Client: My target is 2-amino-4-hydroxy-6-hydroxymethyldihydropteridine pyrophosphokinase, a folate biosynthesis enzyme from the PVC group of bacteria.

Target sequence: MVTAYIAFGSNLSDRNKNIQDAILLLKTHPKIKVIKTSSIIETEPEGGLKQGKFLNGAVKIETDLSARQLLQALQDVENKLGRERAVKNGPRTIDLDIIFYNDQTINEPDLIIPHPRWSQRSFVKDPIQEICE

Starting nanobody: QVQLQESGGGLVQAGGSLRLSCAASGSTGPFDLMGWYRQAPGKLRELVAAILLRGITAYADSVKGRFTISRDNAKNTVYLQMNSLKAEDTAVYYCNAERSYYPDDESYWGQGTQVTVSS

Predicted starting complex, target first:
């Protein structure tokens, strides 16, 4: 059993619903237990001309999955929510990122934990500090 | 309070079908997720199927293609159509309903209904 922290973000319409649905889908995974969800914050898009505002937060989980298996499970959730949009190759409705996987350091292709810029992003750091012990 | 009432369980021959229903009462609105879990003797409770308010579904691999989950939001009711039943589907089936929002999640469970599949 490993404790992990997942950051989430959505800037495509019905953002709150996307976040709720993502967390609910995580709860259906037999090897994931959702422990605590942060408050949801709204942030401005950086530098972009025309993008919707983001809703951001984090979720604390316990899991028997390896970090690679957890990444796959998160990608499956992102795909389920994105596949409900009718536009091929459209933007994702939800982003799910592994920020911490216990106290381990993992540095593999496409899997870097702790996330390299987590502490520089208030929309990641603040939600995690709210729900960590 | 919220109460979940399962129905539709029973004894059925292998290859047969059953339809489970679960009606929720005592709620002021629809649940964000409704679903079914099952527990066979000596085993852990496992997901069978779940359905989100907007219709997105999740299924255990062992039931994909045989079971179909649906919901009627006006009646606050979830259904499980179980086709091509096998002996290994024998279990107590539990209804689950969830409402998820900060700061508190709500999770409710039914008392369970027995499904027995004979050879």
């Amino acid at each position: 059993m490993v404790t992990a922290y997942i950051a989430f973000g959505s800037n495509l319409s019905d953002r709150n619903k996307n976040i709720q649905d993502a967390i609910l889908l995580l709860k259906t995974h037999p090897k994931i237990k959702v422990i605590k969800t942060s408050s949801i914050i709204e942030t401005e898009p950086e530098g972009g001309l025309k993008q919707g505002k983001f809703l951001n937060g984090a979720v604390k989980i316990e899991t028997d999955l390896s970090a690679r298996q957890l990444l796959q499970a998160l990608q499956d959730v992102e795909n389920k929510l994105g596949r409900e949009r009718a536009v091929k190759n459209g933007p994702r409705t939800i982003d799910l990122d592994i920020i911490f996987y216990n106290d381990q350091t993992i540095n593999e292709p496409d899997l870097i934990i702790p996330h390299p810029r987590w502490s520089q992003r208030s929309f990641v750091k603040d939600p995690i500090q709210e729900i960590c012990e | 309070q919220v109460q979940l009432q399962e129905s539709g369980g029973g004894l059925v021959q292998a290859g047969g079908s059953l339809r489970l229903s679960c009606a929720a009462s005592g709620s002021t609105g629809p649940f964000d997720l409704m679903g079914w879990y099952r527990q066979a003797p000596g085993k852990l409770r496992e997901l069978v199927a779940a359905i989100l308010l907007r219709g997105i579904t999740a299924y255990a691999d062992s039931v994909k293609g045989r079971f179909t989950i649906s919901r009627d939001n006006a009646k606050n009711t979830v259904y499980l159509q179980m086709n091509s039943l096998k002996a290994e589907d024998t279990a107590v089936y539990y209804c689950n309903a969830e409402r998820s929002y900060y700061p508190d999640d709500e999770s409710y469970w039914g008392q369970g209904t027995q499904v027995t599949v004979s050879s």

Where is the site?

Consultant: It centers on the target helix spanning N16 to T28, flanked by T37 to I40 and by K80 and L81. Numbering is sequential along each chain, not an antibody scheme. All structures and binding outcomes here are computed predictions, not measurements.

Client: Binder L33 in CDR1 rests on target L24, while A58 in CDR2 grazes target L25, T28 and K80. How does L33T with A58G rank against the start?

Consultant: Far below it in predicted binding. No reliable pose emerges, so contacts cannot explain the loss or separate the mutations.

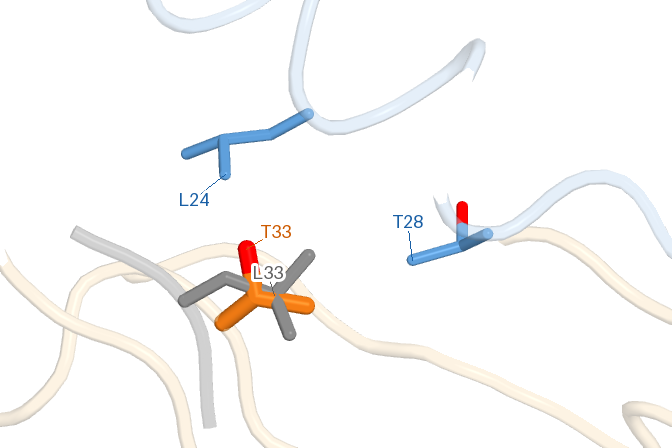
L33T near target L24 and T28, with the old side chain gray, the new one orange and target residues blue. Only one of the repeated predictions is pictured each time, with dashes for its possible hydrogen bonds; the text counts only contacts that most of the models share.

Client: Binder D32 in CDR1 skims target K17, Q20 and L24, and L52 in CDR2 lies against target D21, L24 and L25. What is predicted for D32T with L52I?

Consultant: Decline. I52 keeps those partners and T32 stays peripheral, but CDR3 loses contacts with target S38, S39 and K27. Isoleucine's earlier branching may shift the fit.

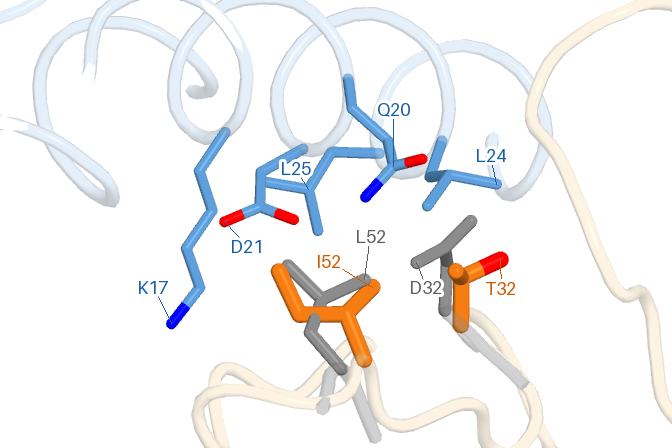
L52I and D32T with target K17, Q20, D21, L24 and L25.

Client: Binder S100 in CDR3 makes a backbone hydrogen bond to target Q20. Which should bind more tightly, the start or S100A with D32G at that peripheral position?

Consultant: The variant, by prediction, and it becomes the best design so far. A100 keeps the bond and adds packing on target I23 and L24, while G32 hardly engages. A methyl group plausibly suits this nonpolar patch better than a hydroxyl, though neither mutation is isolated.

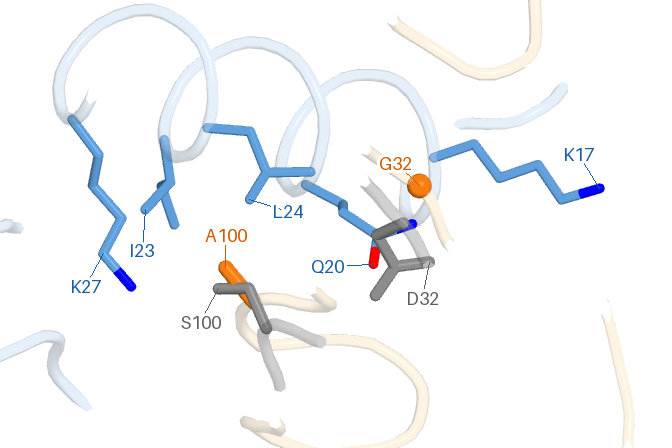
S100A and D32G with target K17, Q20, I23, L24 and K27.

Client: Binder G32 brushes target Q20 and L24, and Y102 in CDR3 now meets target N16, with a backbone hydrogen bond to Q20. Does G32R with Y102K alter the association's stability?

Consultant: No, predicted stability is about the same, and neither is kept. R32 hydrogen-bonds to target Q20 and forms a salt bridge with D21, but K102 makes little contact and binder A100 loses its hydrogen bond. Gains and losses may cancel.

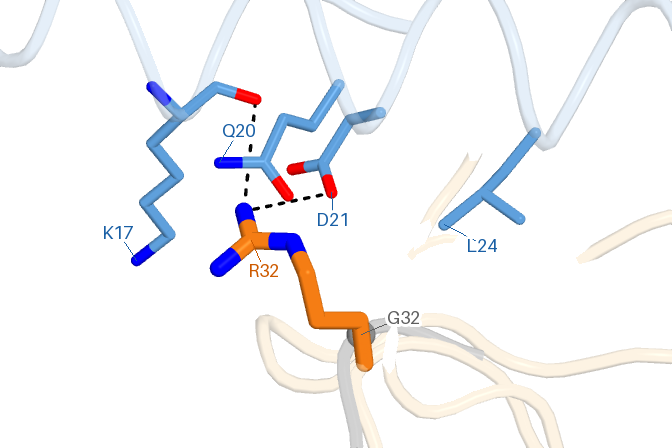
G32R with target K17, Q20, D21 and L24.

Client: Suppose those same residues took G32D and Y102L. What would happen?

Consultant: Probably little change in predicted binding, so the best design so far stands. D32 pairs with target K17, and L102 nestles against target I19, Q20, I23 and I40. These apparently suitable contacts don't explain the lack of gain.

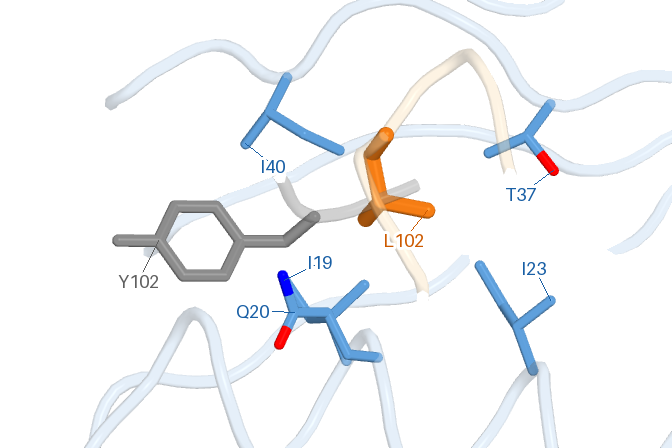
Y102L with target I19, Q20, I23, T37 and I40, the old binder overlaid on the new pose.

Client: Binder T57 in CDR2 has a backbone hydrogen bond to target K80, Y102 meets target N16 and Q20, and D105 in CDR3 now lacks a steady partner. Where does T57I, Y102L and D105F rank?

Consultant: Above the best design so far in predicted binding, and all three carry forward. I57 retains the bond, L102 contacts target I19, Q20 and I40, and F105 covers target I23, L24 and K27. Burying that surface under an aromatic ring is a likely contributor, though the credit is shared.

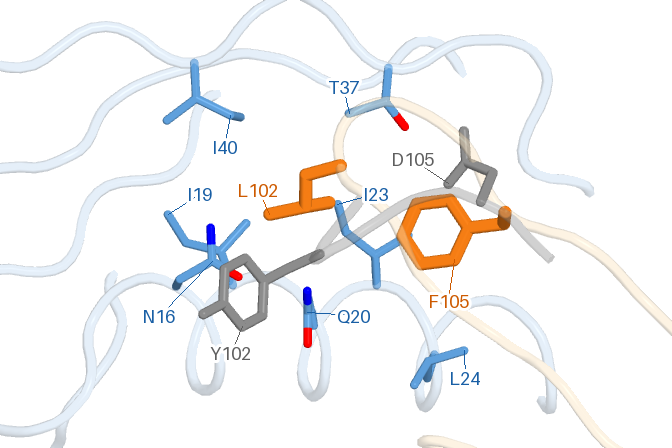
Y102L and D105F with target N16, I19, Q20, I23, L24 and I40.

Client: Binder L102 sits on target I19, Q20 and I40, and neighboring P103 on target T37. What is your prediction for L102V with P103K?

Consultant: Decline, and a large one. K103 gains a salt bridge to target E130, but V102 leaves the leucine's packing behind, and binder F105 loses target L24. Valine may be too short here.

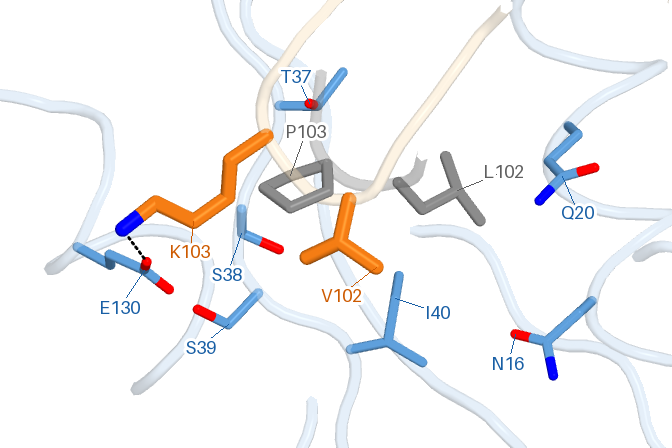
P103K and L102V with target Q20, T37, S38, S39, I40 and E130.

Client: In CDR2, L52 contacts target D21, L24 and L25, and I56 contacts target L81. Which binds more tightly, L52F with I56L or the best design so far?

Consultant: The latter, by a wide predicted margin. F52 keeps its partners, but L56 moves to target L25 and binder I57 loses its bond to target K80. The altered shapes may displace the loop.

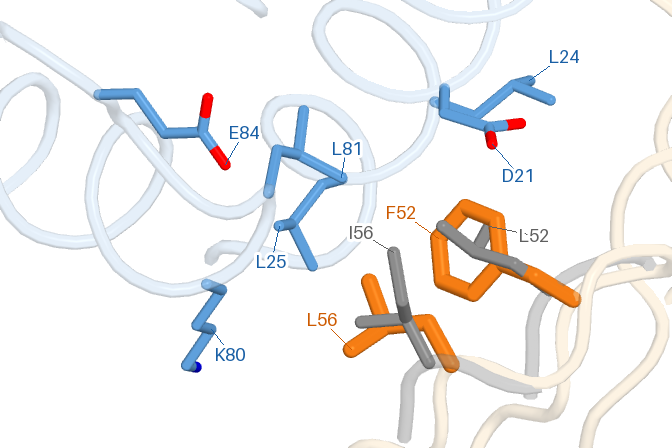
L52F and I56L with target D21, L24, L25, K80 and L81.

Client: Binder A50 in CDR2 just reaches target T28, and I56 leans on target L81. Does A50G with I56E change the association's stability?

Consultant: Yes, it is predicted to be much less stable. G50 has no steady partner, and E56 only skirts target K80 and L81. A charge probably suits that leucine poorly, and glycine may loosen the loop.

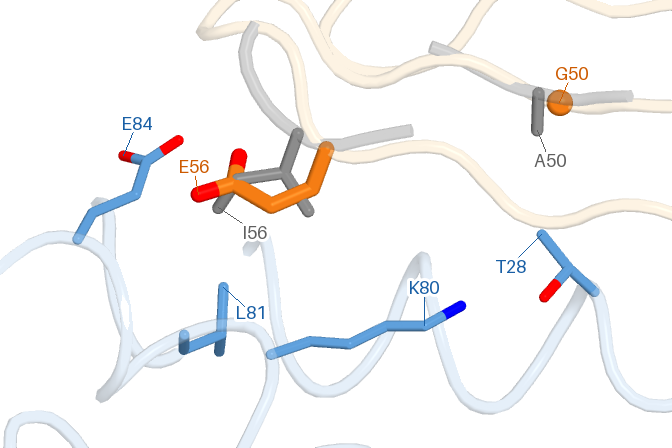
I56E and A50G with target T28, K80, L81 and E84.

Client: Binder A50 lies at the edge of target T28, and F105 covers target I23, L24 and K27. What if A50R and F105D were introduced?

Consultant: Predicted binding would weaken sharply, with no dependable pose to inspect. Arginine may crowd the interface while aspartate gives up the ring's packing, although earlier designs dock with D105.

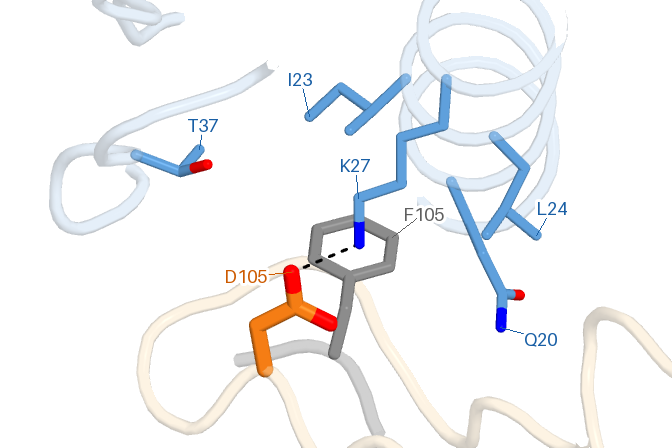
F105D with target Q20, I23, L24, K27 and T37.

Client: Binder L33 touches target L24, A100 touches target Q20, and L102 touches target I19, Q20 and I40. How does L33I, A100E and L102E rank?

Consultant: Far below the best design so far, as modeled. I33 keeps its contact and E100 pairs with target K17, but E102 disengages. A carboxylate is probably unwelcome beside the target's isoleucines.

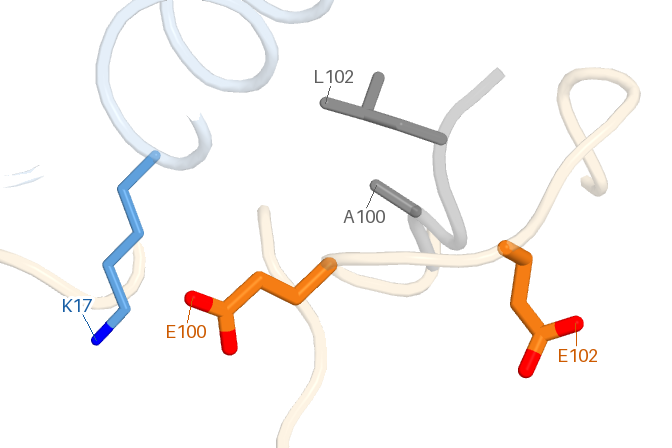
L102E and A100E with target K17, the old binder overlaid on the new pose.

Client: Return to binder L52, on target D21, L24 and L25, and I56, on target L81. What word describes L52V with I56N?

Consultant: Decline, predicted to be steep. V52 no longer reaches target L24, and N56 trades packing for a hydrogen bond to the target K80 backbone. That bond seemingly cannot replace the lost nonpolar contact.

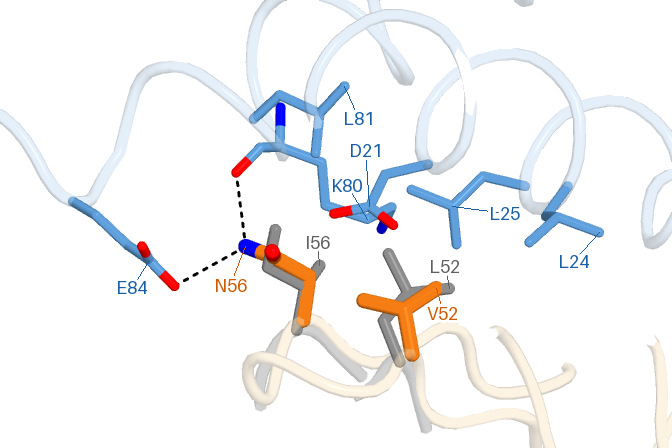
L52V and I56N with target D21, L24, L25, K80 and L81.

Client: Binder R54 in CDR2 lies along target K17, hydrogen-bonds to N18 and salt-bridges D21. Binder L33 and CDR3's E98 both touch target L24, with E98 also pairing with target K27. Which binds more tightly, the best design so far or L33Y, R54E and E98Q?

Consultant: The predictions strongly favor the former. The variant has no trustworthy pose, so repulsion from target D21 and crowding by tyrosine are only possibilities.

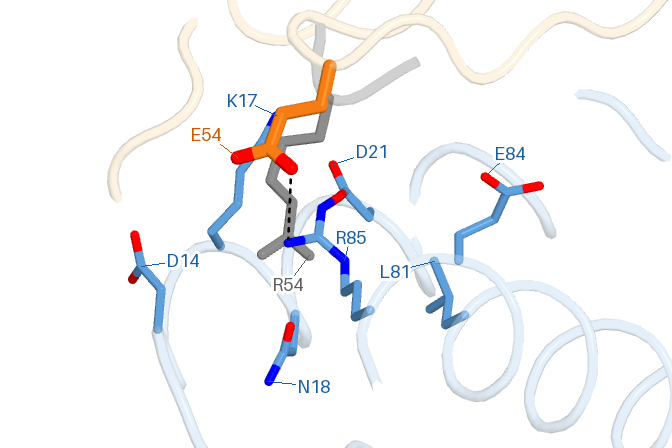
R54E with target D14, K17, N18, D21 and E84.

Client: Binder R54 has those same partners, and S107 in CDR3 grazes target K27. Does R54W with S107Q affect the association's stability?

Consultant: Yes, predicted stability falls. W54 still lies on target K17 but loses the bonds to N18 and D21, and Q107 has no steady partner. Packing alone probably cannot replace arginine's polar interactions.

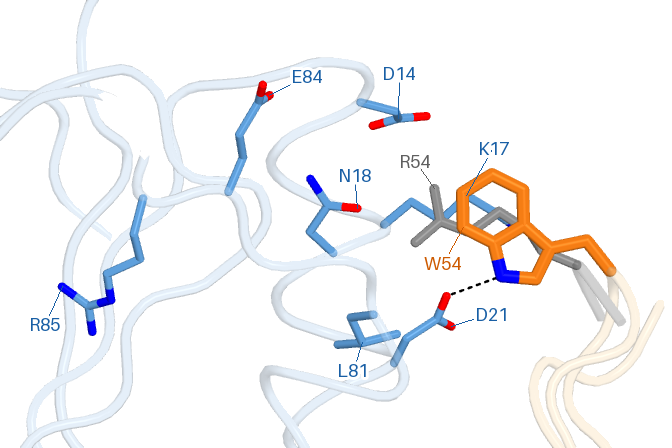
R54W with target D14, K17, N18 and D21.

Client: Binder L33 and L52 share target L24, and L52 also meets target D21 and L25. Suppose L33I and L52I were introduced?

Consultant: Binding would be expected to weaken. I33 holds target L24, but binder I52 and E98 lose it. Leucine and isoleucine are equal in size, so shape probably matters.

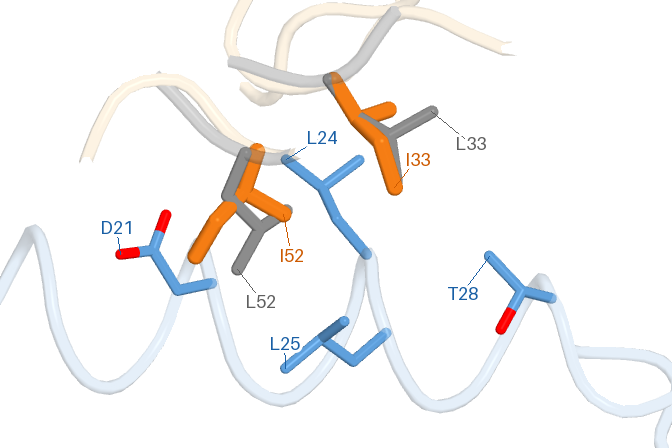
L52I and L33I with target D21, L24, L25 and T28.

Client: Binder G32 scarcely reaches target L24, while E98 contacts target L24 and K27. How does G32D with E98I rank?

Consultant: Above the best design so far in predicted binding, and both are kept. D32 forms a salt bridge with target K17, and I98 packs against target L24 without the old bridge to K27. Isoleucine may suit that leucine better. G32D also appears in an earlier variant with no net gain, so its share is uncertain.

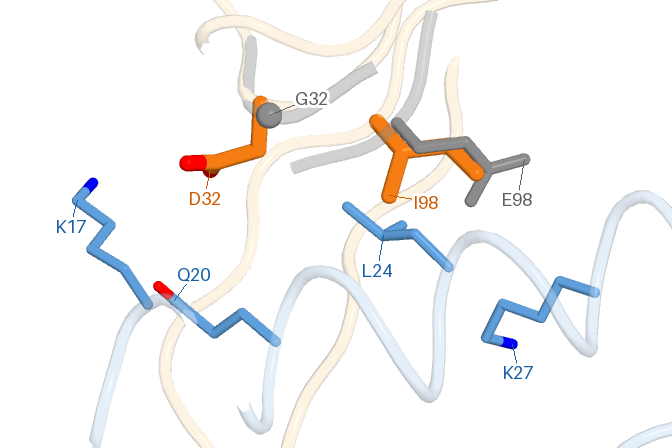
E98I and G32D with target K17, Q20, L24 and K27.

Client: Binder I57 has its backbone bond to target K80, A58 brushes target T28, and D104 in CDR3 has no steady partner. What effect is predicted for I57T, A58V and D104I?

Consultant: None, essentially, so they are not kept. T57 preserves the bond, V58 stays marginal and I104 remains unengaged. These side chains probably contribute little directly.

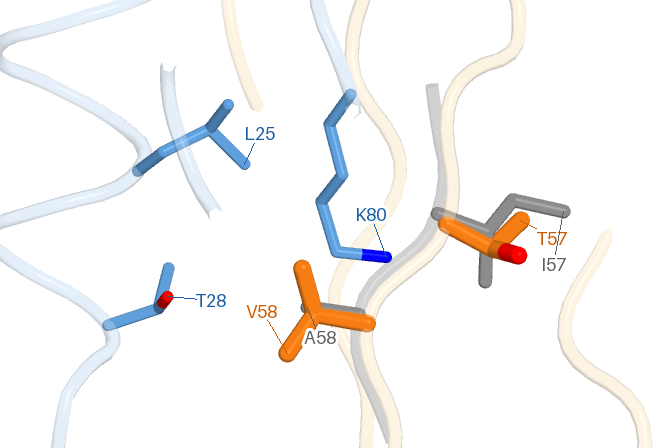
A58V and I57T with target L25, T28 and K80.

Client: Which design is best overall?

Consultant: The one carrying T57I, E98I, S100A, Y102L and D105F, with D32 restored. It is predicted to bind far better than the start, with a confidently modeled interface.

Final sequence: QVQLQESGGGLVQAGGSLRLSCAASGSTGPFDLMGWYRQAPGKLRELVAAILLRGIIAYADSVKGRFTISRDNAKNTVYLQMNSLKAEDTAVYYCNAIRAYLPDFESYWGQGTQVTVSS

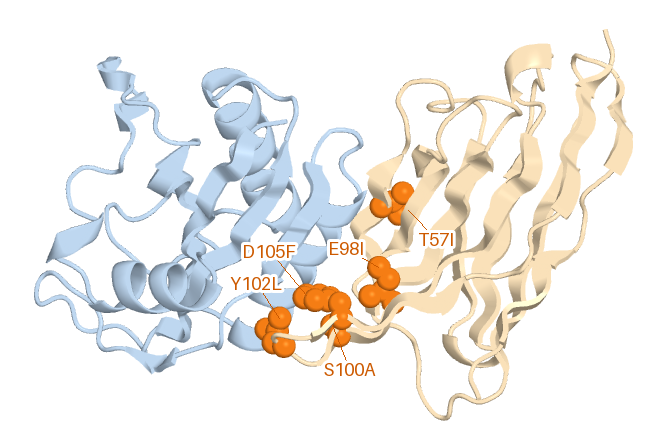
The final complex, with the target pale blue, the binder pale orange and side chains that differ from the start as orange spheres.

Client: What does this target want from a binder?

Consultant: The predictions favor nonpolar cover around target L24, supplied by binder L33, L52, I98 and aromatic F105. Alongside, they favor a small A100 on target Q20, L102 against target I19 and I40, and I56 against target L81. Polar anchors complete the fit: binder R54 to target N18 and D21, a backbone bond from binder position 57 to target K80, and, less decisively, binder D32 to target K17.

Because the mutations come in groups, individual roles remain inferences. Still, the predictions argue against reshaping the binder's leucines at 33 and 52, putting polar residues at 56, using valine or glutamate at 102, or replacing A50 or R54. A new salt bridge is not enough in the variants that gain one while giving up L102's packing.